# Mutations in an antibody Fv against an AraC family regulator

The target was an AraC family transcriptional regulator from Edaphobacter lichenicola.

Target sequence: MLEYIHANDSGNISLAAMAKIAEVTPHHFASLFTKATGLSPHQYVLRTRIERAKIHLQDEMLSVAQVSRLTGFRTQEHFTKVFRRIVGVTPSAFREGLSID

Starting Fv, numbered sequentially along each chain: VH: EVQLVESGGGLVQPGGSLRLSCAASGYTSDTYYIHWVRQAPGKGLEWVARVNTSSGSTSYNQKFKGRFTLSVDNSKNTAYLQMNSLRAEDTAVYYCARGNLFWWGQGTLVTVSS VL: DIQMTQSPSSLSASVGDRVTITCRSSQSVEKYDNIDRLHWYQQKPGKAPKLLIYTANRLQSGVPSRFSGSGSGTDFTLTISSLQPEDFATYFCSQLKSTPLTFGQGTKVEIK

All structures here were modeled rather than measured, so every effect on binding drawn from them is a prediction.

(1) According to the model, light Y54D + light L96I likely diminished binding greatly relative to the starting design, the first baseline. Light Y54, a framework residue, had rested against target Q58 and D59, while light L96 in CDR-L3 only grazed target E96 and L98. The variant could not be placed reliably on the target. Trading an aromatic ring for a negative charge beside target D59 was a plausible cause, although neither mutation was tested alone.

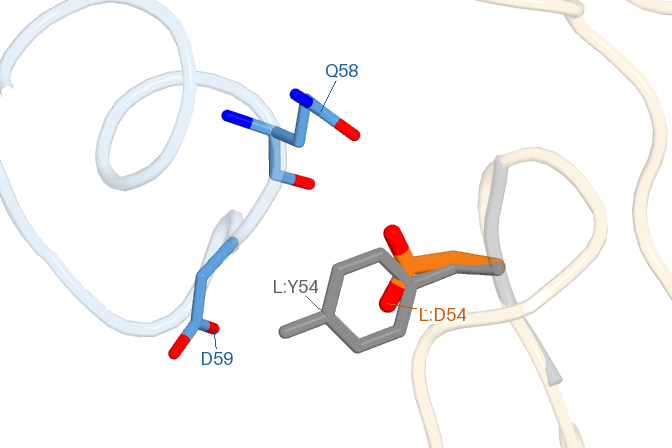
Light Y54D overlaid on the baseline pose near target Q58 and D59, with the old side chain gray, the new one orange and target residues blue. Throughout, dashed lines are the polar contacts of just the one model drawn; only those that persist from model to model count as bonds in the text.

(2) In predicted binding, heavy F102K made the Fv far inferior to the baseline. This CDR-H3 phenylalanine had lain against D59 and E60 in a target loop, and with lysine no dependable pose emerged. A positive charge might seem suited to two acidic neighbors, but the site apparently needed the broad packing surface of the ring.

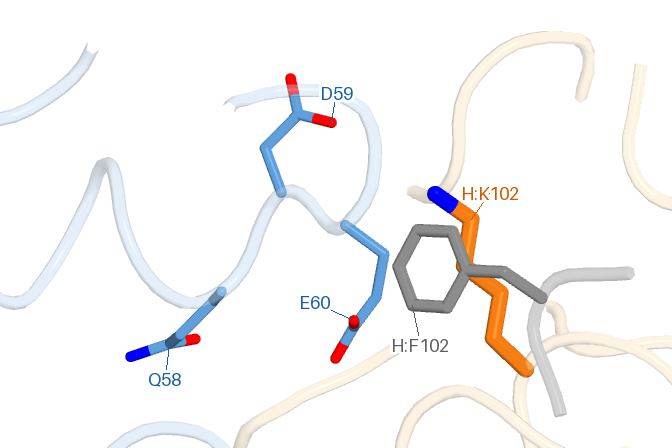
Heavy F102K with target Q58, D59 and E60.

(3) Tighter binding was computed for heavy N52L + light D33P. In CDR-H2, heavy N52 had made no lasting contact, whereas leucine met target L98, a natural hydrophobic partner. In CDR-L1, light D33 had formed a salt bridge with target K54 but also sat near the like charge of target E51; proline engaged neither. The pose shifted: heavy D30 and T31 reached target S92, and the heavy Y33 backbone hydrogen-bonded to target E96. Contacts with target V64 and V89 lapsed, as did that of heavy R50 with target L98. New packing, relief of repulsion or both may have helped. This variant became the baseline.

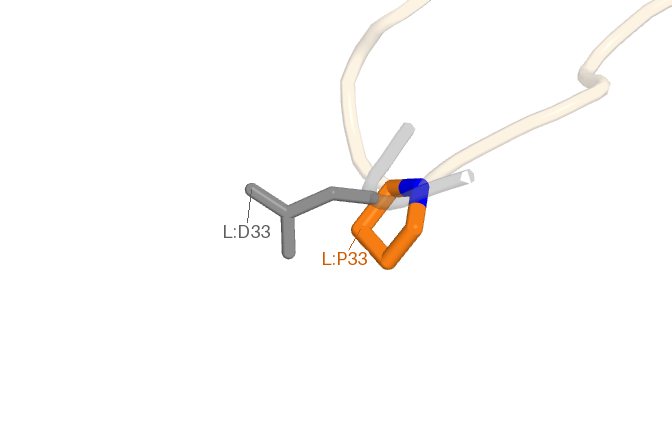
Light D33P, with the previous binder overlaid on the new pose and no target residue near enough to draw.

(4) The sequence containing light I35V was predicted to bind much more loosely than the baseline. This CDR-L1 isoleucine had spanned K54, I55 and Q58 on a target helix, but valine, one carbon smaller, reached only target Q58. Light K31 also lost its hydrogen bond to the target G97 backbone. New hydrogen bonds from light Y32 to the target F94 backbone and from light Y54 to target D59 did not compensate, suggesting that coverage of the helix mattered more.

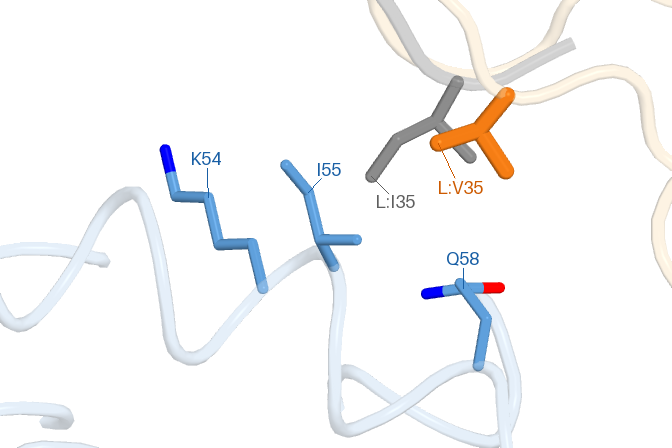
Light I35V with target K54, I55 and Q58.

(5) From what the model indicated, heavy Y32S likely enhanced binding. Tyrosine and serine at this CDR-H1 position both merely brushed target E96, so the explanation seemed to lie with their neighbors. Heavy Y27 gained hydrogen bonds to target E60 and E96, and heavy T31 settled against target A93. In exchange, heavy D30 lost its bond to target S92, and heavy N100 lost its packing and backbone bond with target E60. Removing a bulky ring may have let the loop seat itself better. The mutation joined the baseline.

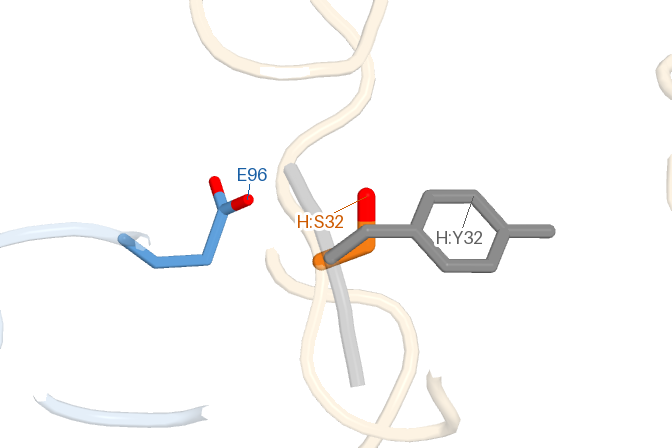
Heavy Y32S with target E96.

(6) For binding the target, heavy N100V was expected to make the Fv inferior to the new baseline. The CDR-H3 asparagine had hydrogen-bonded to target E60 and the target R95 backbone. Valine, with its nonpolar side chain, bonded to target E60 only through its own backbone, and heavy Y27 lost its bond to target E96. Light R37 picked up the target R95 backbone and heavy F102 reached target D59, but these gains apparently could not replace the amide.

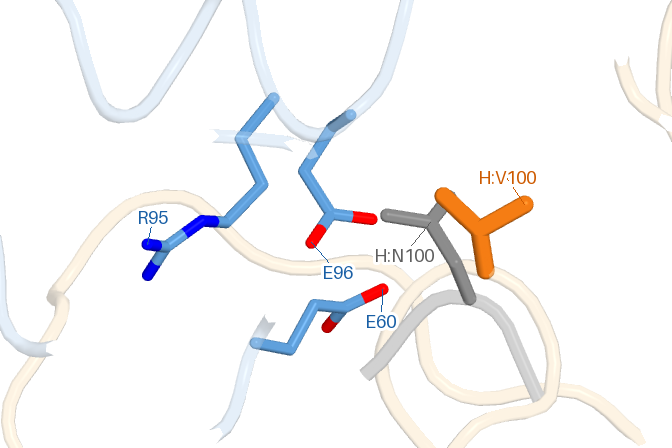
Heavy N100V with target E60, R95 and E96.

(7) The calculation for heavy F102R + light I35K gave much weaker binding. Heavy F102 had packed against target E60, and light I35 against target K54, I55 and Q58. With both replaced by flexible, positively charged residues, no credible complex was found. Lost nonpolar packing was a likely cause, perhaps compounded by repulsion from target K54, but the two contributions could not be separated.

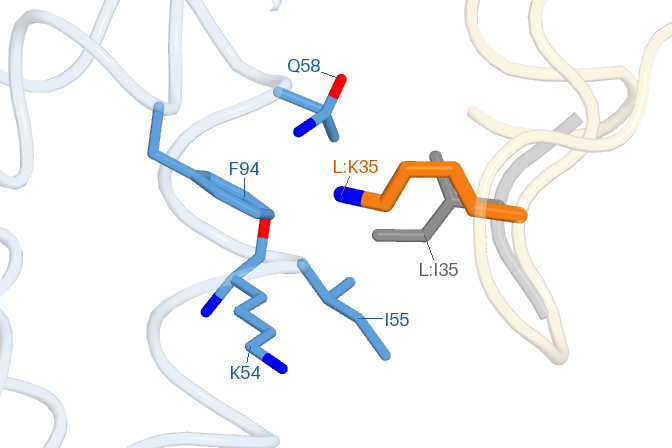
Light I35K overlaid on the baseline pose, with target K54, I55, Q58 and F94.

(8) The sequence containing heavy S32Q + heavy G99M bound far more loosely in the model. Both positions had been at the edge of contact; now glutamine pressed against target E96, and methionine, in CDR-H3, against target E60. However, the pose moved, heavy Y27 lost its bonds to both glutamates, and heavy T31 left target S92. The added bulk seemed to displace more valuable interactions than it supplied.

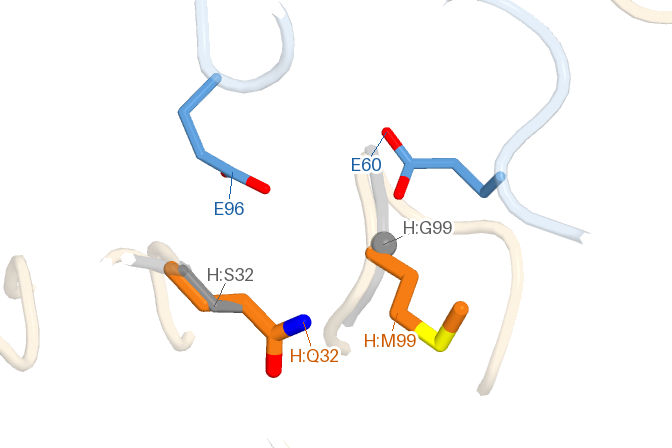
Heavy S32Q + heavy G99M with target E60 and E96.

(9) Judging by the model, heavy G99A likely diminished binding. Glycine had scarcely met target E60 and E96, whereas alanine leaned on target E60. Heavy Y27 again lost both hydrogen bonds, and heavy T31 parted from target A93. Even one methyl group appeared to crowd this region, suggesting that glycine was useful for the room it left or the backbone shape it allowed.

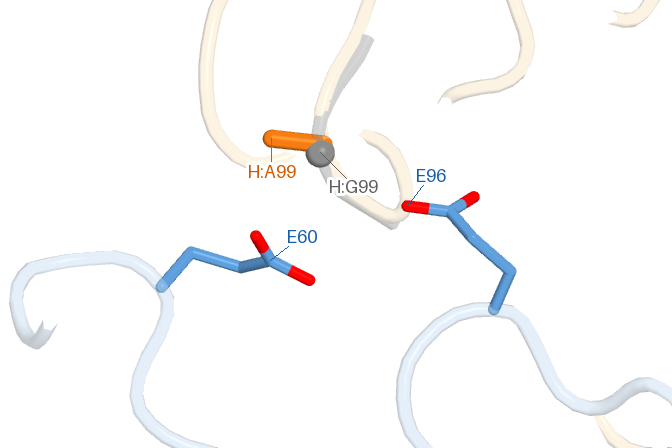
Heavy G99A with target E60 and E96.

(10) In modeled binding, light T55Y + light S61N left the Fv far inferior to the baseline. These CDR-L2 residues had contacted target Q58 and M61, respectively, and the variant had no trustworthy pose. The larger side chains may not have fitted, but no new contacts were available to show which mutation was responsible.

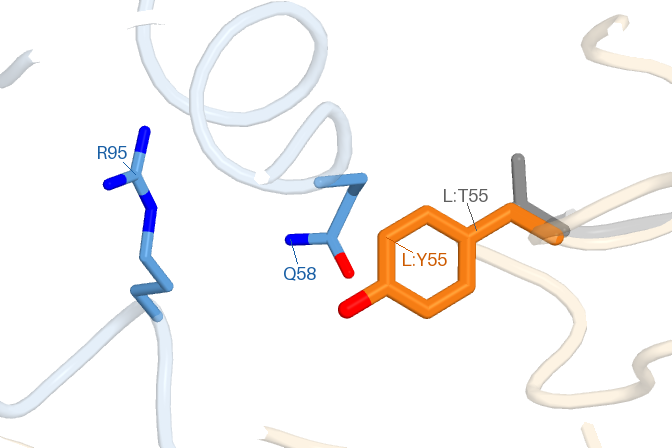
Light T55Y overlaid on the baseline pose, with target Q58 and R95.

(11) For heavy Y27H + light I35K, computed binding was much weaker, and the binding arrangement was uncertain. Histidine is shorter than tyrosine and may have been unable to bridge target E60 and E96. Lysine again put a charge where isoleucine had covered target K54, I55 and Q58. Either change could have accounted for the loss.

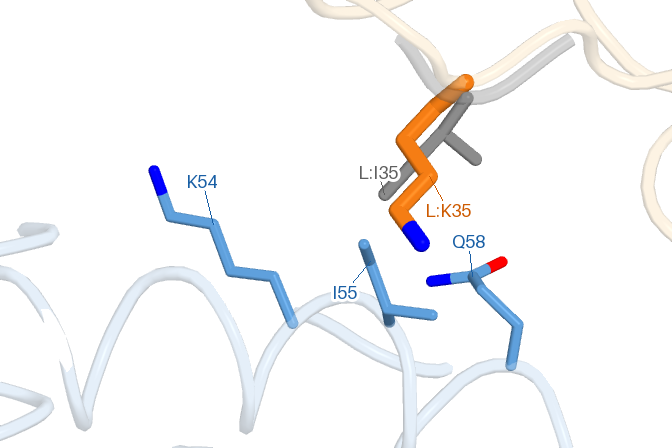
Light I35K overlaid on the baseline pose, with target K54, I55 and Q58.

(12) The sequence containing heavy S32P was expected to bind more loosely. Serine's marginal contact with target E96 disappeared and the pose shifted. Heavy F102 gained packing against target D59, and light R58 against target I55, but heavy Y27 lost both hydrogen bonds and heavy T31 left target A93. Being smaller than tyrosine was apparently insufficient: proline restricts the backbone and may have reshaped CDR-H1.

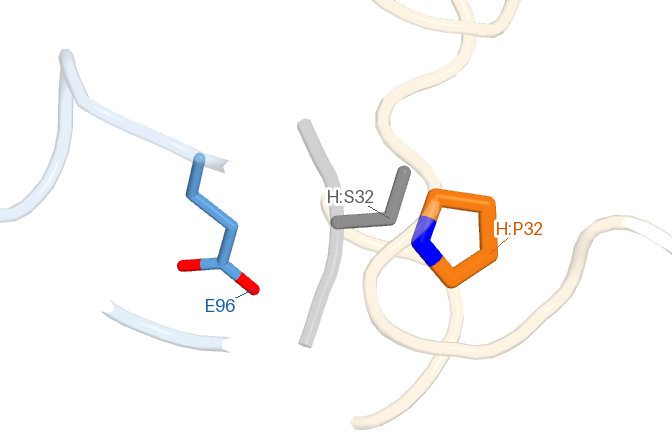
Heavy S32P with target E96.

(13) The model suggested that heavy N100G reduced binding. Glycine only skimmed target E60 and E96, forfeiting asparagine's hydrogen bonds to target E60 and R95. Heavy Y27 lost its bond to target E96 and heavy T31 its contact with target A93, although heavy F102 reached target D59. Together with the valine result, this pointed to a need for the polar amide itself.

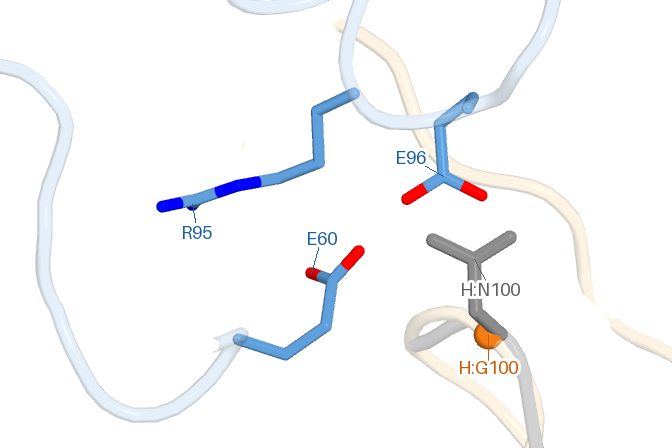
Heavy N100G with target E60, R95 and E96.

(14) In terms of predicted binding, heavy Y27D + light I35F made the Fv far inferior to the baseline. No reliable pose was obtained. Aspartate brought a negative charge to a position that had hydrogen-bonded to target E60 and E96, inviting repulsion. Phenylalanine remained hydrophobic but may have been the wrong shape for isoleucine's place on the target helix. Neither effect was isolated.

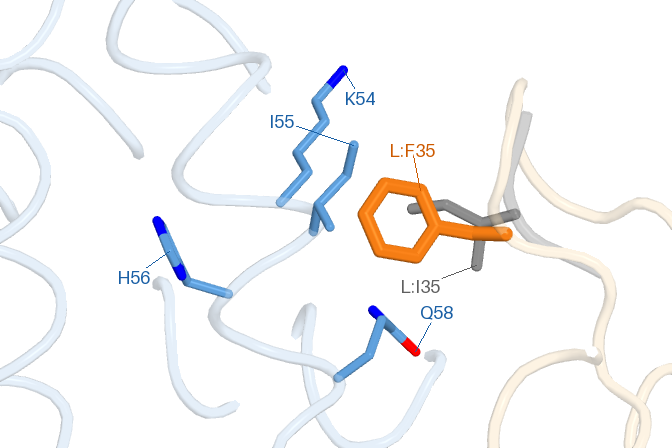
Light I35F overlaid on the baseline pose, with target K54, I55, H56 and Q58.

(15) Heavy T31V + light K31S gave weaker computed binding. Heavy T31 had touched target S92 and A93, whereas valine, similar in size but lacking the hydroxyl, kept only the first. In CDR-L1, the short serine lost lysine's contact with target G97. The heavy N100 backbone regained a hydrogen bond to target E60, but both heavy Y27 bonds vanished, along with that between light Y54 and target D59. The decline probably reflected several small losses that could not be assigned to one mutation.

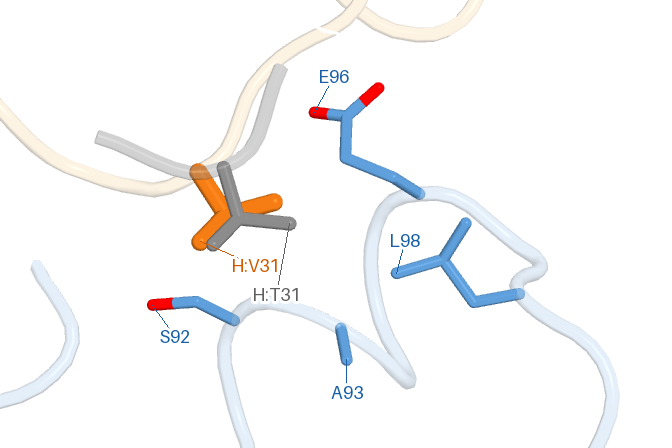
Heavy T31V with target S92, A93, E96 and L98.

The best design overall was variant 5, carrying heavy Y32S + heavy N52L + light D33P. It was predicted to bind better than the starting Fv, and its interface was modeled with moderate confidence.

Final sequence: VH: EVQLVESGGGLVQPGGSLRLSCAASGYTSDTSYIHWVRQAPGKGLEWVARVLTSSGSTSYNQKFKGRFTLSVDNSKNTAYLQMNSLRAEDTAVYYCARGNLFWWGQGTLVTVSS VL: DIQMTQSPSSLSASVGDRVTITCRSSQSVEKYPNIDRLHWYQQKPGKAPKLLIYTANRLQSGVPSRFSGSGSGTDFTLTISSLQPEDFATYFCSQLKSTPLTFGQGTKVEIK

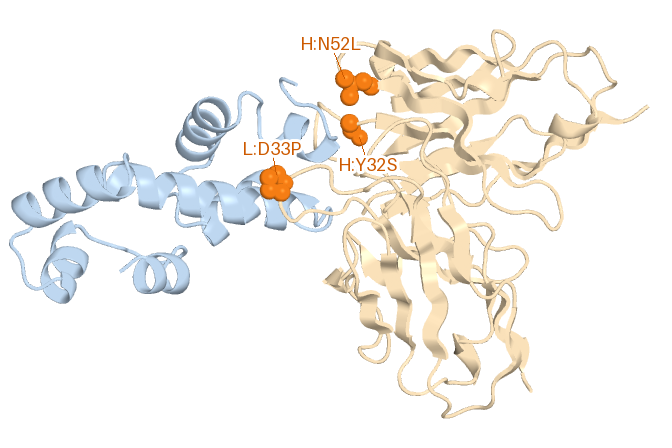
The whole final complex, with the target pale blue, the binder pale orange and side chains that differ from the start as orange spheres.

The predictions favored a binder that met target E60 and E96 with neutral hydrogen-bonding side chains: tyrosine at heavy 27 bridging the two, and asparagine at heavy 100 linking target E60 to the target R95 backbone. Serine at heavy 32 and glycine at heavy 99 appeared to permit this arrangement. Aromatic residues, namely light Y54, heavy F102 and heavy W103, covered target Q58 through M61, while isoleucine at light 35 fitted against target K54, I55 and Q58. Heavy T31, heavy Y33, light K31 and light Y32 added contacts along target S92 through L98. Leucine at heavy 52 and proline at light 33 were favored as a pair.

The predictions argued against shortening light I35, replacing heavy F102 with a positive charge, removing the amide of heavy N100, enlarging heavy G99 or placing proline at heavy 32. Less directly, paired mutations warned against acidic residues facing target D59, E60 or E96, a charge or ring at light 35, and added bulk at light 55 and 61. Extra contacts were not favored when they came at the expense of the heavy Y27 hydrogen bonds or the packing of light I35.